Biochemist: The target is bacterial large ribosomal subunit protein uL6: MSRIGRLHITVPAGVTVEYNNQVVTVKGPKGTLTQHIDSRHIGVTVEGNEVHVTRNNEELQTKAMHGLYRALIHNMVTGVVTPYTKTLVIAGVGYKAAVAGNKLTMSLGFSHPVDYTIPEGVSIACPDANTIVVTGISKEQVGQVAATIKSKRPVEPYHNYGVHYSDEVLVKKEGKTAGK

The starting nanobody, numbered sequentially rather than by an antibody scheme, is: QVQLVESGGGLVQAGGSLRLSCAASGRTSDIILMGWYRQAPGKQRELVAAITFDGSTIYGDFVKGRFTISRGNAKNTVYLQMNSLSVEDTAVYYCAAITMGPVGAGGRAGKADDYWGQGTQVTVSS

Modelled complex:
Amino acid sequence: MSRIGRLHITVPAGVTVEYNNQVVTVKGPKGTLTQHIDSRHIGVTVEGNEVHVTRNNEELQTKAMHGLYRALIHNMVTGVVTPYTKTLVIAGVGYKAAVAGNKLTMSLGFSHPVDYTIPEGVSIACPDANTIVVTGISKEQVGQVAATIKSKRPVEPYHNYGVHYSDEVLVKKEGKTAGK
Amino acid sequence: QVQLVESGGGLVQAGGSLRLSCAASGRTSDIILMGWYRQAPGKQRELVAAITFDGSTIYGDFVKGRFTISRGNAKNTVYLQMNSLSVEDTAVYYCAAITMGPVGAGGRAGKADDYWGQGTQVTVSS
């Protein structure tokens, strides 16, 4: 038997969790999320205000999937109450970003603008031309959207121009001449 | 809908301080970001400061540590503490909020909307 009592997820007031046909549905004040459990060895039980993620064997892959789905479901329960945010910073001469409608448009030093269609499930705001704020109820989706935006021009190590997370520690390389 | 009301503007001598307040009402639970923008005559509106739902702060470059944005206990009020004011800070200051409605059953995001206050005048005399 897995350690159900040690690994439970507490469901806050205003949140409901249902499990049917390998699909977890989490509904809360900020919206609804679903997660498919893509393993026949992982189960979910909902008992009052507790959610227990279980496994039916102790194989290494099953233990890894068990930990993954527990984390994913915990993140869903959190996100439908308190949305997740990821902030990106743009550095570089002439680099900028703006949102119009469902599209984020970036000038990142290429010969053309970089357009990103804002997917369903997130909100993207540019408080100024050098800041991109991604907000949503899915931690995984917010993370993936932020990573995709950053990937359009990751910071380079010599001038730190590009897109980086606001909490990222940047290491700048400096050229050295031989000797003095 | 969200309504924003600014207060705390006025006339102050250079080197002085002001504290602006913005109270949100209506569907305030949908607010994901609140902030302050300013517009001086003949200039474009610019970000002063913003605060996200999770408490992260963003400042315009000109702020240089002089201003601090904060959120009240009820989380539907934001403050802008402005210190070391100069004549270049003379502008109308606008509160803004961005909302995101509940995500639908299929995981779809709610509509994101922005809301603006009427503005409060800050005038810095030399």

Structural biologist: Every structure and binding outcome here is computed, not measured.

Biochemist: Binder P102, in CDR3, grazes target P29, K30 and G31. P102->M: keep or toss?

Structural biologist: Toss; predicted binding worsens. Methionine rests against target K30, so the contacts don't explain the decline. The starting design remains the incumbent.

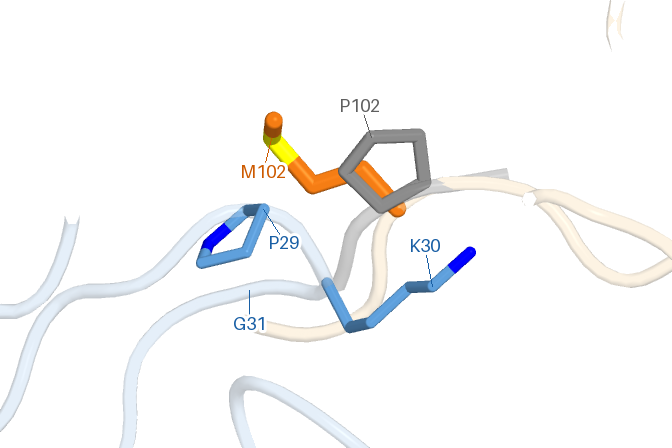
P102->M near target P29, K30 and G31, with the old side chain gray, the new one orange and target residues blue. Here and below, any dashes link polar atoms that lie close in one sampled model; the description keeps to bonds found in a majority of the models.

Biochemist: Binder T52, in CDR2, sits against target T85. Does binding survive T52->I intact?

Structural biologist: Yes, and it is predicted to improve. Isoleucine touches target T85 and V133, while binder Y37, I98 and M100 gain packing against target P127, A125 and P83, respectively. A nonpolar side chain that keeps threonine's branching probably suits these strands. This candidate becomes the incumbent.

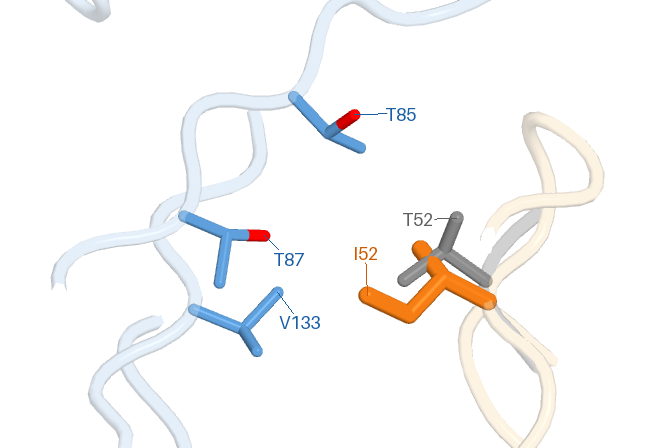
T52->I near target T85, T87 and V133.

Biochemist: Binder S29 has a backbone hydrogen bond to target K30, binder A105 has no steady partner, and binder A112 brushes target S123 and I124. What's the effect of S29->W, A105->S and A112->L together?

Structural biologist: Strongly negative, as modelled. No reliable bound arrangement emerges. The added bulk may crowd the interface, but no single mutation can be blamed.

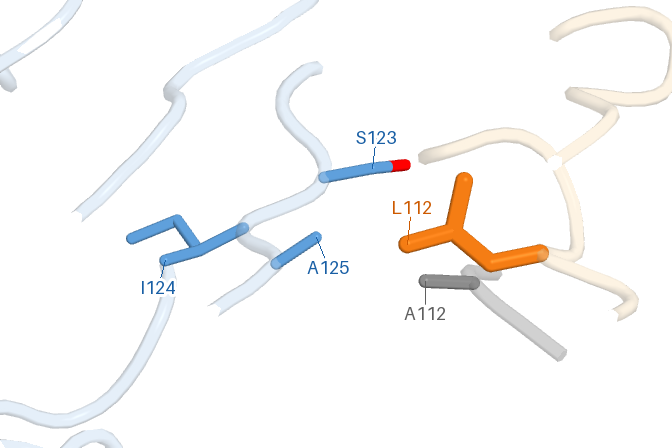
A112->L near target S123, I124 and A125.

Biochemist: Binder I58 touches target P127 and T131, and binder M100 lies against target P83, S123, T135 and G136. I58->M and M100->S, plus A112->H at that lightly touching position: keep or toss?

Structural biologist: Toss; predicted binding is far worse, and the binder's placement is uncertain. Serine plausibly gives up methionine's broad packing, though the other mutations may contribute.

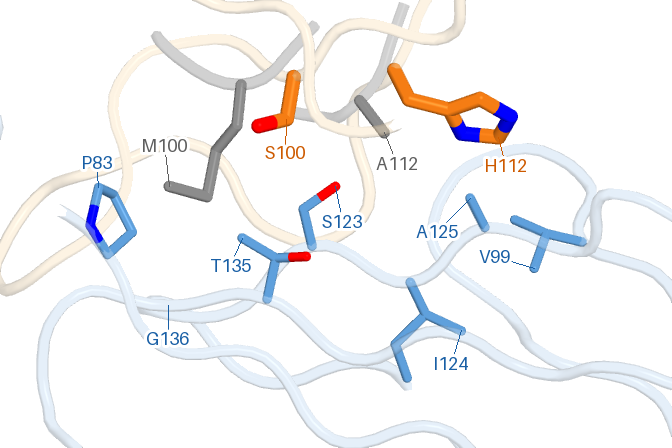
M100->S and A112->H near target P83, V99, S123, I124, A125, T135 and G136.

Biochemist: Binder L33, in CDR1, leans on target P127. Does binding survive L33->T?

Structural biologist: No, it is predicted to weaken sharply, with no dependable complex to inspect. Threonine is probably too short and polar to cover that proline ring.

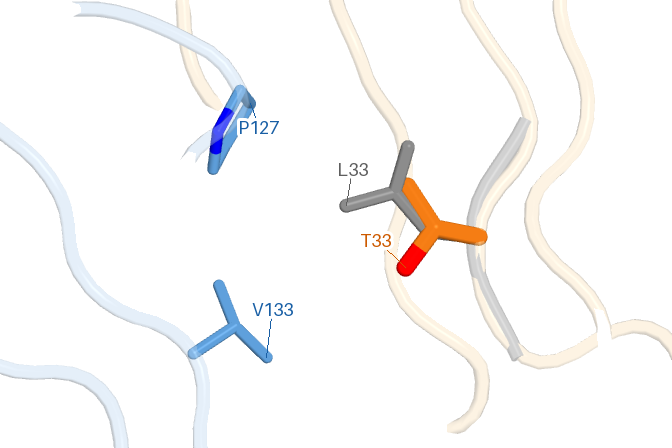
L33->T, laid onto the earlier design's pose, near target P127 and V133.

Biochemist: Back to binder I58, in CDR2, against target P127 and T131. What's the effect of I58->F?

Structural biologist: Strongly negative in the prediction. Phenylalanine keeps target T131 but trades P127 for T87, and binder Y37 also loses its packing on that proline. The ring may fit this space poorly.

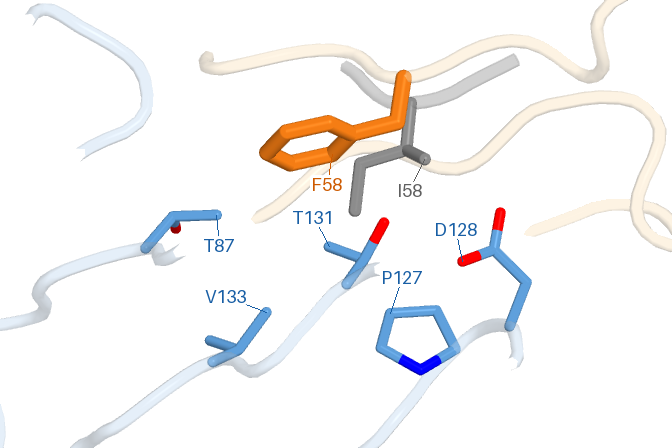
I58->F near target T87, P127, D128, T131 and V133.

Biochemist: Binder I52 contacts target T85 and V133. I52->R: keep or toss?

Structural biologist: Toss; expected binding falls steeply, and no convincing complex forms. A long, charged side chain likely has trouble settling on this uncharged patch.

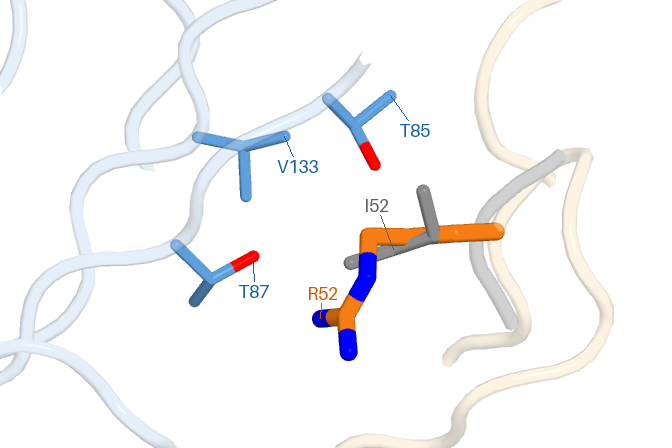
I52->R, laid onto the earlier design's pose, near target T85, T87 and V133.

Biochemist: Binder G107, in CDR3, just reaches target E120. Does binding survive G107->R?

Structural biologist: Yes, essentially intact, as computed. Arginine finds no lasting partner, despite that glutamate, and may face solvent. Binder Y37 loses its packing on target P127 here too, so that loss alone seems tolerable. The incumbent stays.

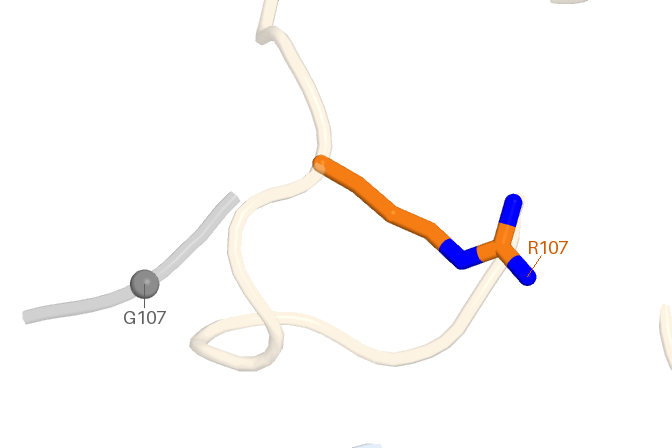
G107->R, with the old binder laid onto the new pose and no target residue close enough to draw.

Biochemist: What's the effect, of I52->L, where isoleucine meets target T85 and V133?

Structural biologist: Negative, by prediction. Leucine retains only target T85. It is similarly greasy but branches farther from the backbone, which suggests shape matters here.

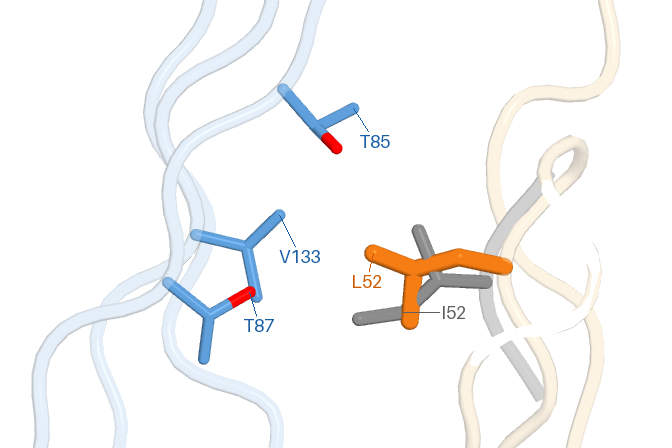
I52->L near target T85, T87 and V133.

Biochemist: And I52->V, starting from those same two contacts: keep or toss?

Structural biologist: Either; predicted binding is about the same, so isoleucine stays. Valine also touches only target T85, so losing V133 doesn't by itself explain leucine's result. I infer a preference for nonpolar side chains branched at the beta carbon.

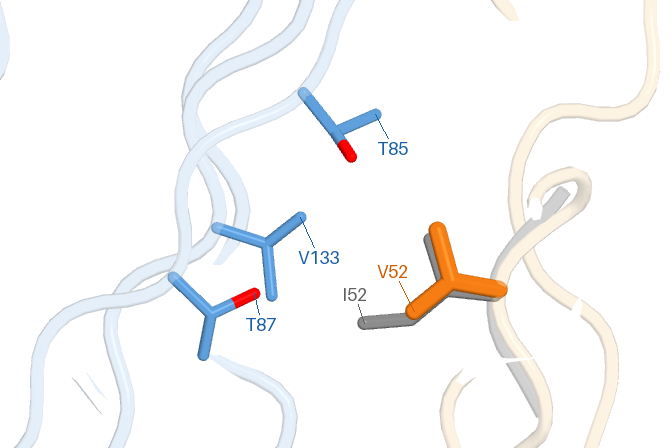
I52->V near target T85, T87 and V133.

Biochemist: Binder A112, in CDR3, skims target S123 and I124. Does binding survive A112->P?

Structural biologist: Yes, modelled binding holds steady. Proline settles against target S123, apparently fitting without adding much. The incumbent keeps alanine.

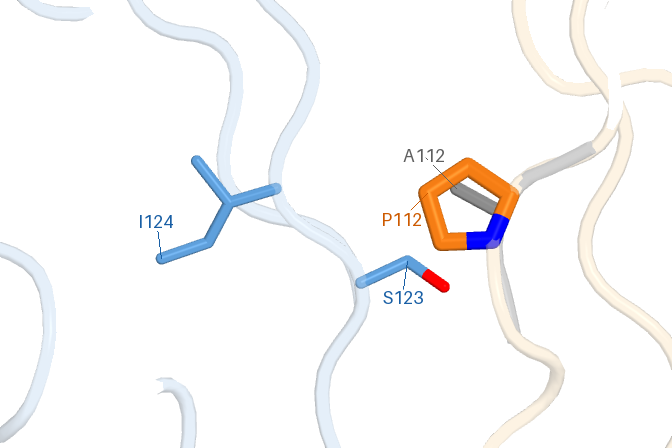
A112->P near target S123 and I124.

Biochemist: Binder V103 makes backbone-to-backbone hydrogen bonds with target K30 and T32 and touches G121 and I137. What's the effect of V103->P with I52->T and I58->L, whose isoleucines cover target T85, V133, P127 and T131?

Structural biologist: Strongly negative, as predicted, with no trustworthy placement. Proline lacks the amide hydrogen that backbone pairing uses, and threonine reverses the earlier gain. Either could hurt, but this candidate doesn't separate the three mutations.

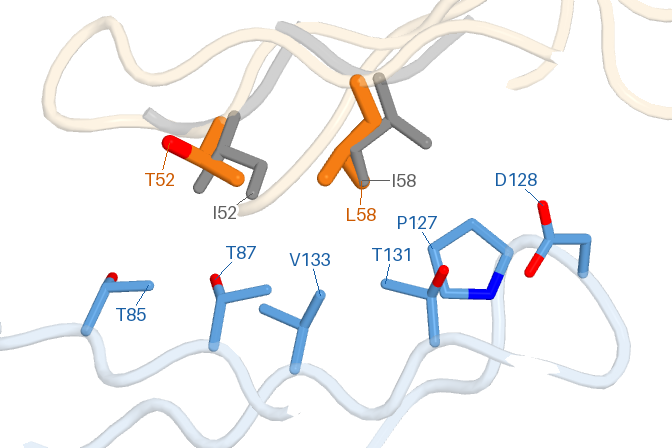
I58->L and I52->T near target T85, T87, P127, D128, T131 and V133.

Biochemist: Binder P102 lightly touches target P29, K30 and G31. P102->I: keep or toss?

Structural biologist: Either; computed binding hardly moves. Isoleucine makes the same glancing contacts, so the proline ring seems dispensable. The incumbent is unchanged.

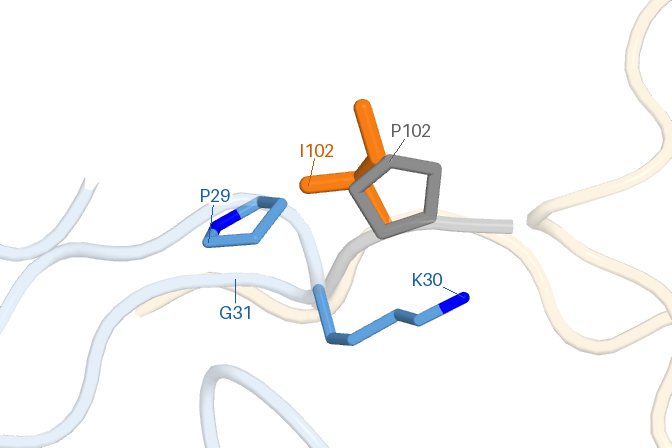
P102->I near target P29, K30 and G31.

Biochemist: Binder M100, in CDR3, spans target P83, S123, T135 and G136. Does binding survive M100->F?

Structural biologist: Yes, and the prediction improves. Phenylalanine keeps those partners, adding target I137 and a backbone hydrogen bond to target K30. Binder G110 and K111 pair backbones with target I124 and G101, respectively, and that lysine touches target V99, though binder I52 loses target V133. The rigid ring probably fills the site better and helps seat the loop. This is the new incumbent.

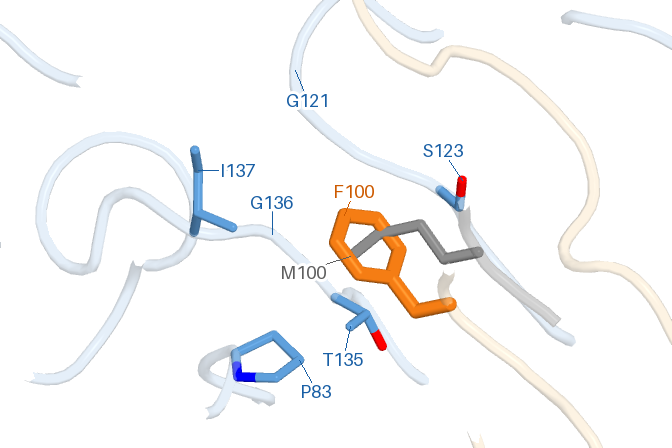
M100->F near target P83, G121, S123, T135, G136 and I137.

Biochemist: Binder F53, in CDR2, covers target T82, P83 and T85, while binder M34 in CDR1 and G106 in CDR3 have no steady target partners. What's the effect of M34->I, F53->I and G106->S?

Structural biologist: Positive, as modelled, and all three carry forward. Binder I53 keeps target P83 and T85, binder S106 brushes target E120, and binder I34 still has no stable contact. Binder I52 picks up target T85 again, while binder I58 loses target P127. CDR2 may sit more comfortably, but no one mutation earns the credit.

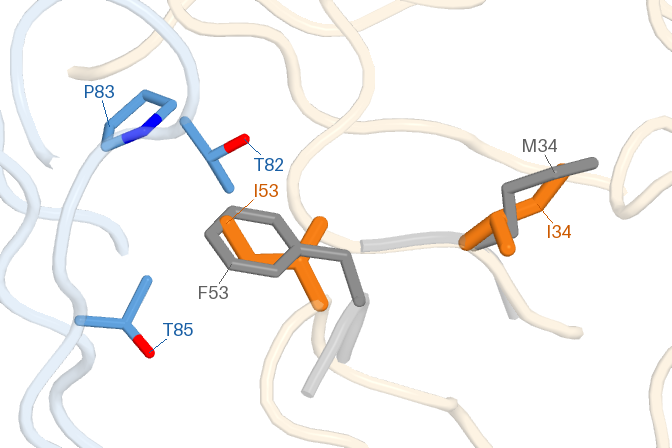
F53->I and M34->I, with target T82, P83 and T85.

Biochemist: Binder F100 now touches target P83, S123, T135 and G136, with its backbone hydrogen bond to K30. F100->L: keep or toss?

Structural biologist: Toss; predicted binding is much worse. Leucine holds only target S123 and T135. Binder I53 also loses target T85, although binder I52 and I58 regain target V133 and P127. Leucine probably lacks the reach of methionine or phenylalanine.

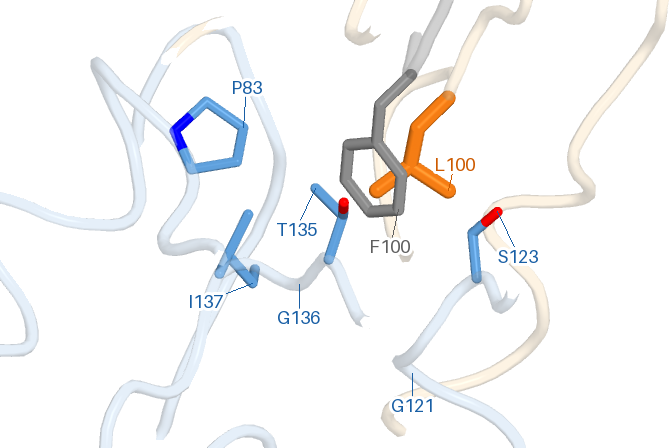
F100->L near target P83, G121, S123, T135, G136 and I137.

Biochemist: Binder G110 pairs backbones with target I124. Does binding survive G110->S?

Structural biologist: Yes, it is expected to stay about level. Serine touches target V122 and pairs with the backbone of target S123 instead, seemingly an even trade. Glycine stays.

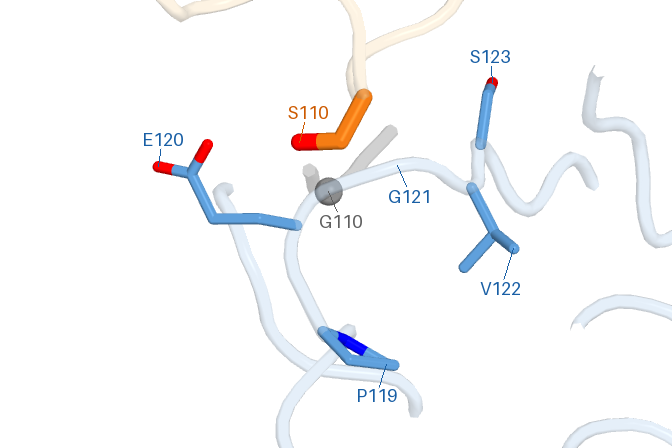
G110->S, with the old binder laid onto the new pose, near target P119, E120, G121, V122 and S123.

Biochemist: Which design comes out best overall?

Structural biologist: The one carrying M34->I, T52->I, F53->I, M100->F and G106->S. It has a confidently modelled interface and is predicted to bind far better than the start: QVQLVESGGGLVQAGGSLRLSCAASGRTSDIILIGWYRQAPGKQRELVAAIIIDGSTIYGDFVKGRFTISRGNAKNTVYLQMNSLSVEDTAVYYCAAITFGPVGASGRAGKADDYWGQGTQVTVSS

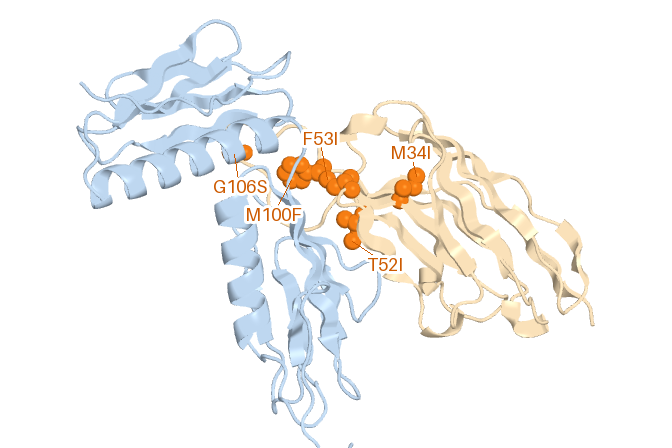
The whole final complex, with the target pale blue, the binder pale orange and side chains that differ from the start as orange spheres.

Biochemist: So what does this target want from a binder?

Structural biologist: The predictions favor well-fitted nonpolar packing alongside backbone pairing. They prefer phenylalanine at binder position 100, over target P83, S123, T135 and G136, and isoleucine or valine at binder 52, against target T85. They favor keeping binder L33 on target P127, where framework residues Y37 and L47 also rest, and isoleucine over phenylalanine at binder 58. Isoleucine at binder 53 has support only as part of a group.

Binder V103 pairs backbones with target K30, and binder residues 110 to 112 with target I124 and G101, while binder D30 forms a salt bridge to target K30. That pairing looks worth preserving, though binder 110 accepts serine and 112 accepts proline.

In the binder, the predictions argue against leucine at 100, leucine or arginine at 52, threonine at 33 and methionine at 102. Serine at 100 and proline at 103 are suspect too, though each appears only alongside other mutations.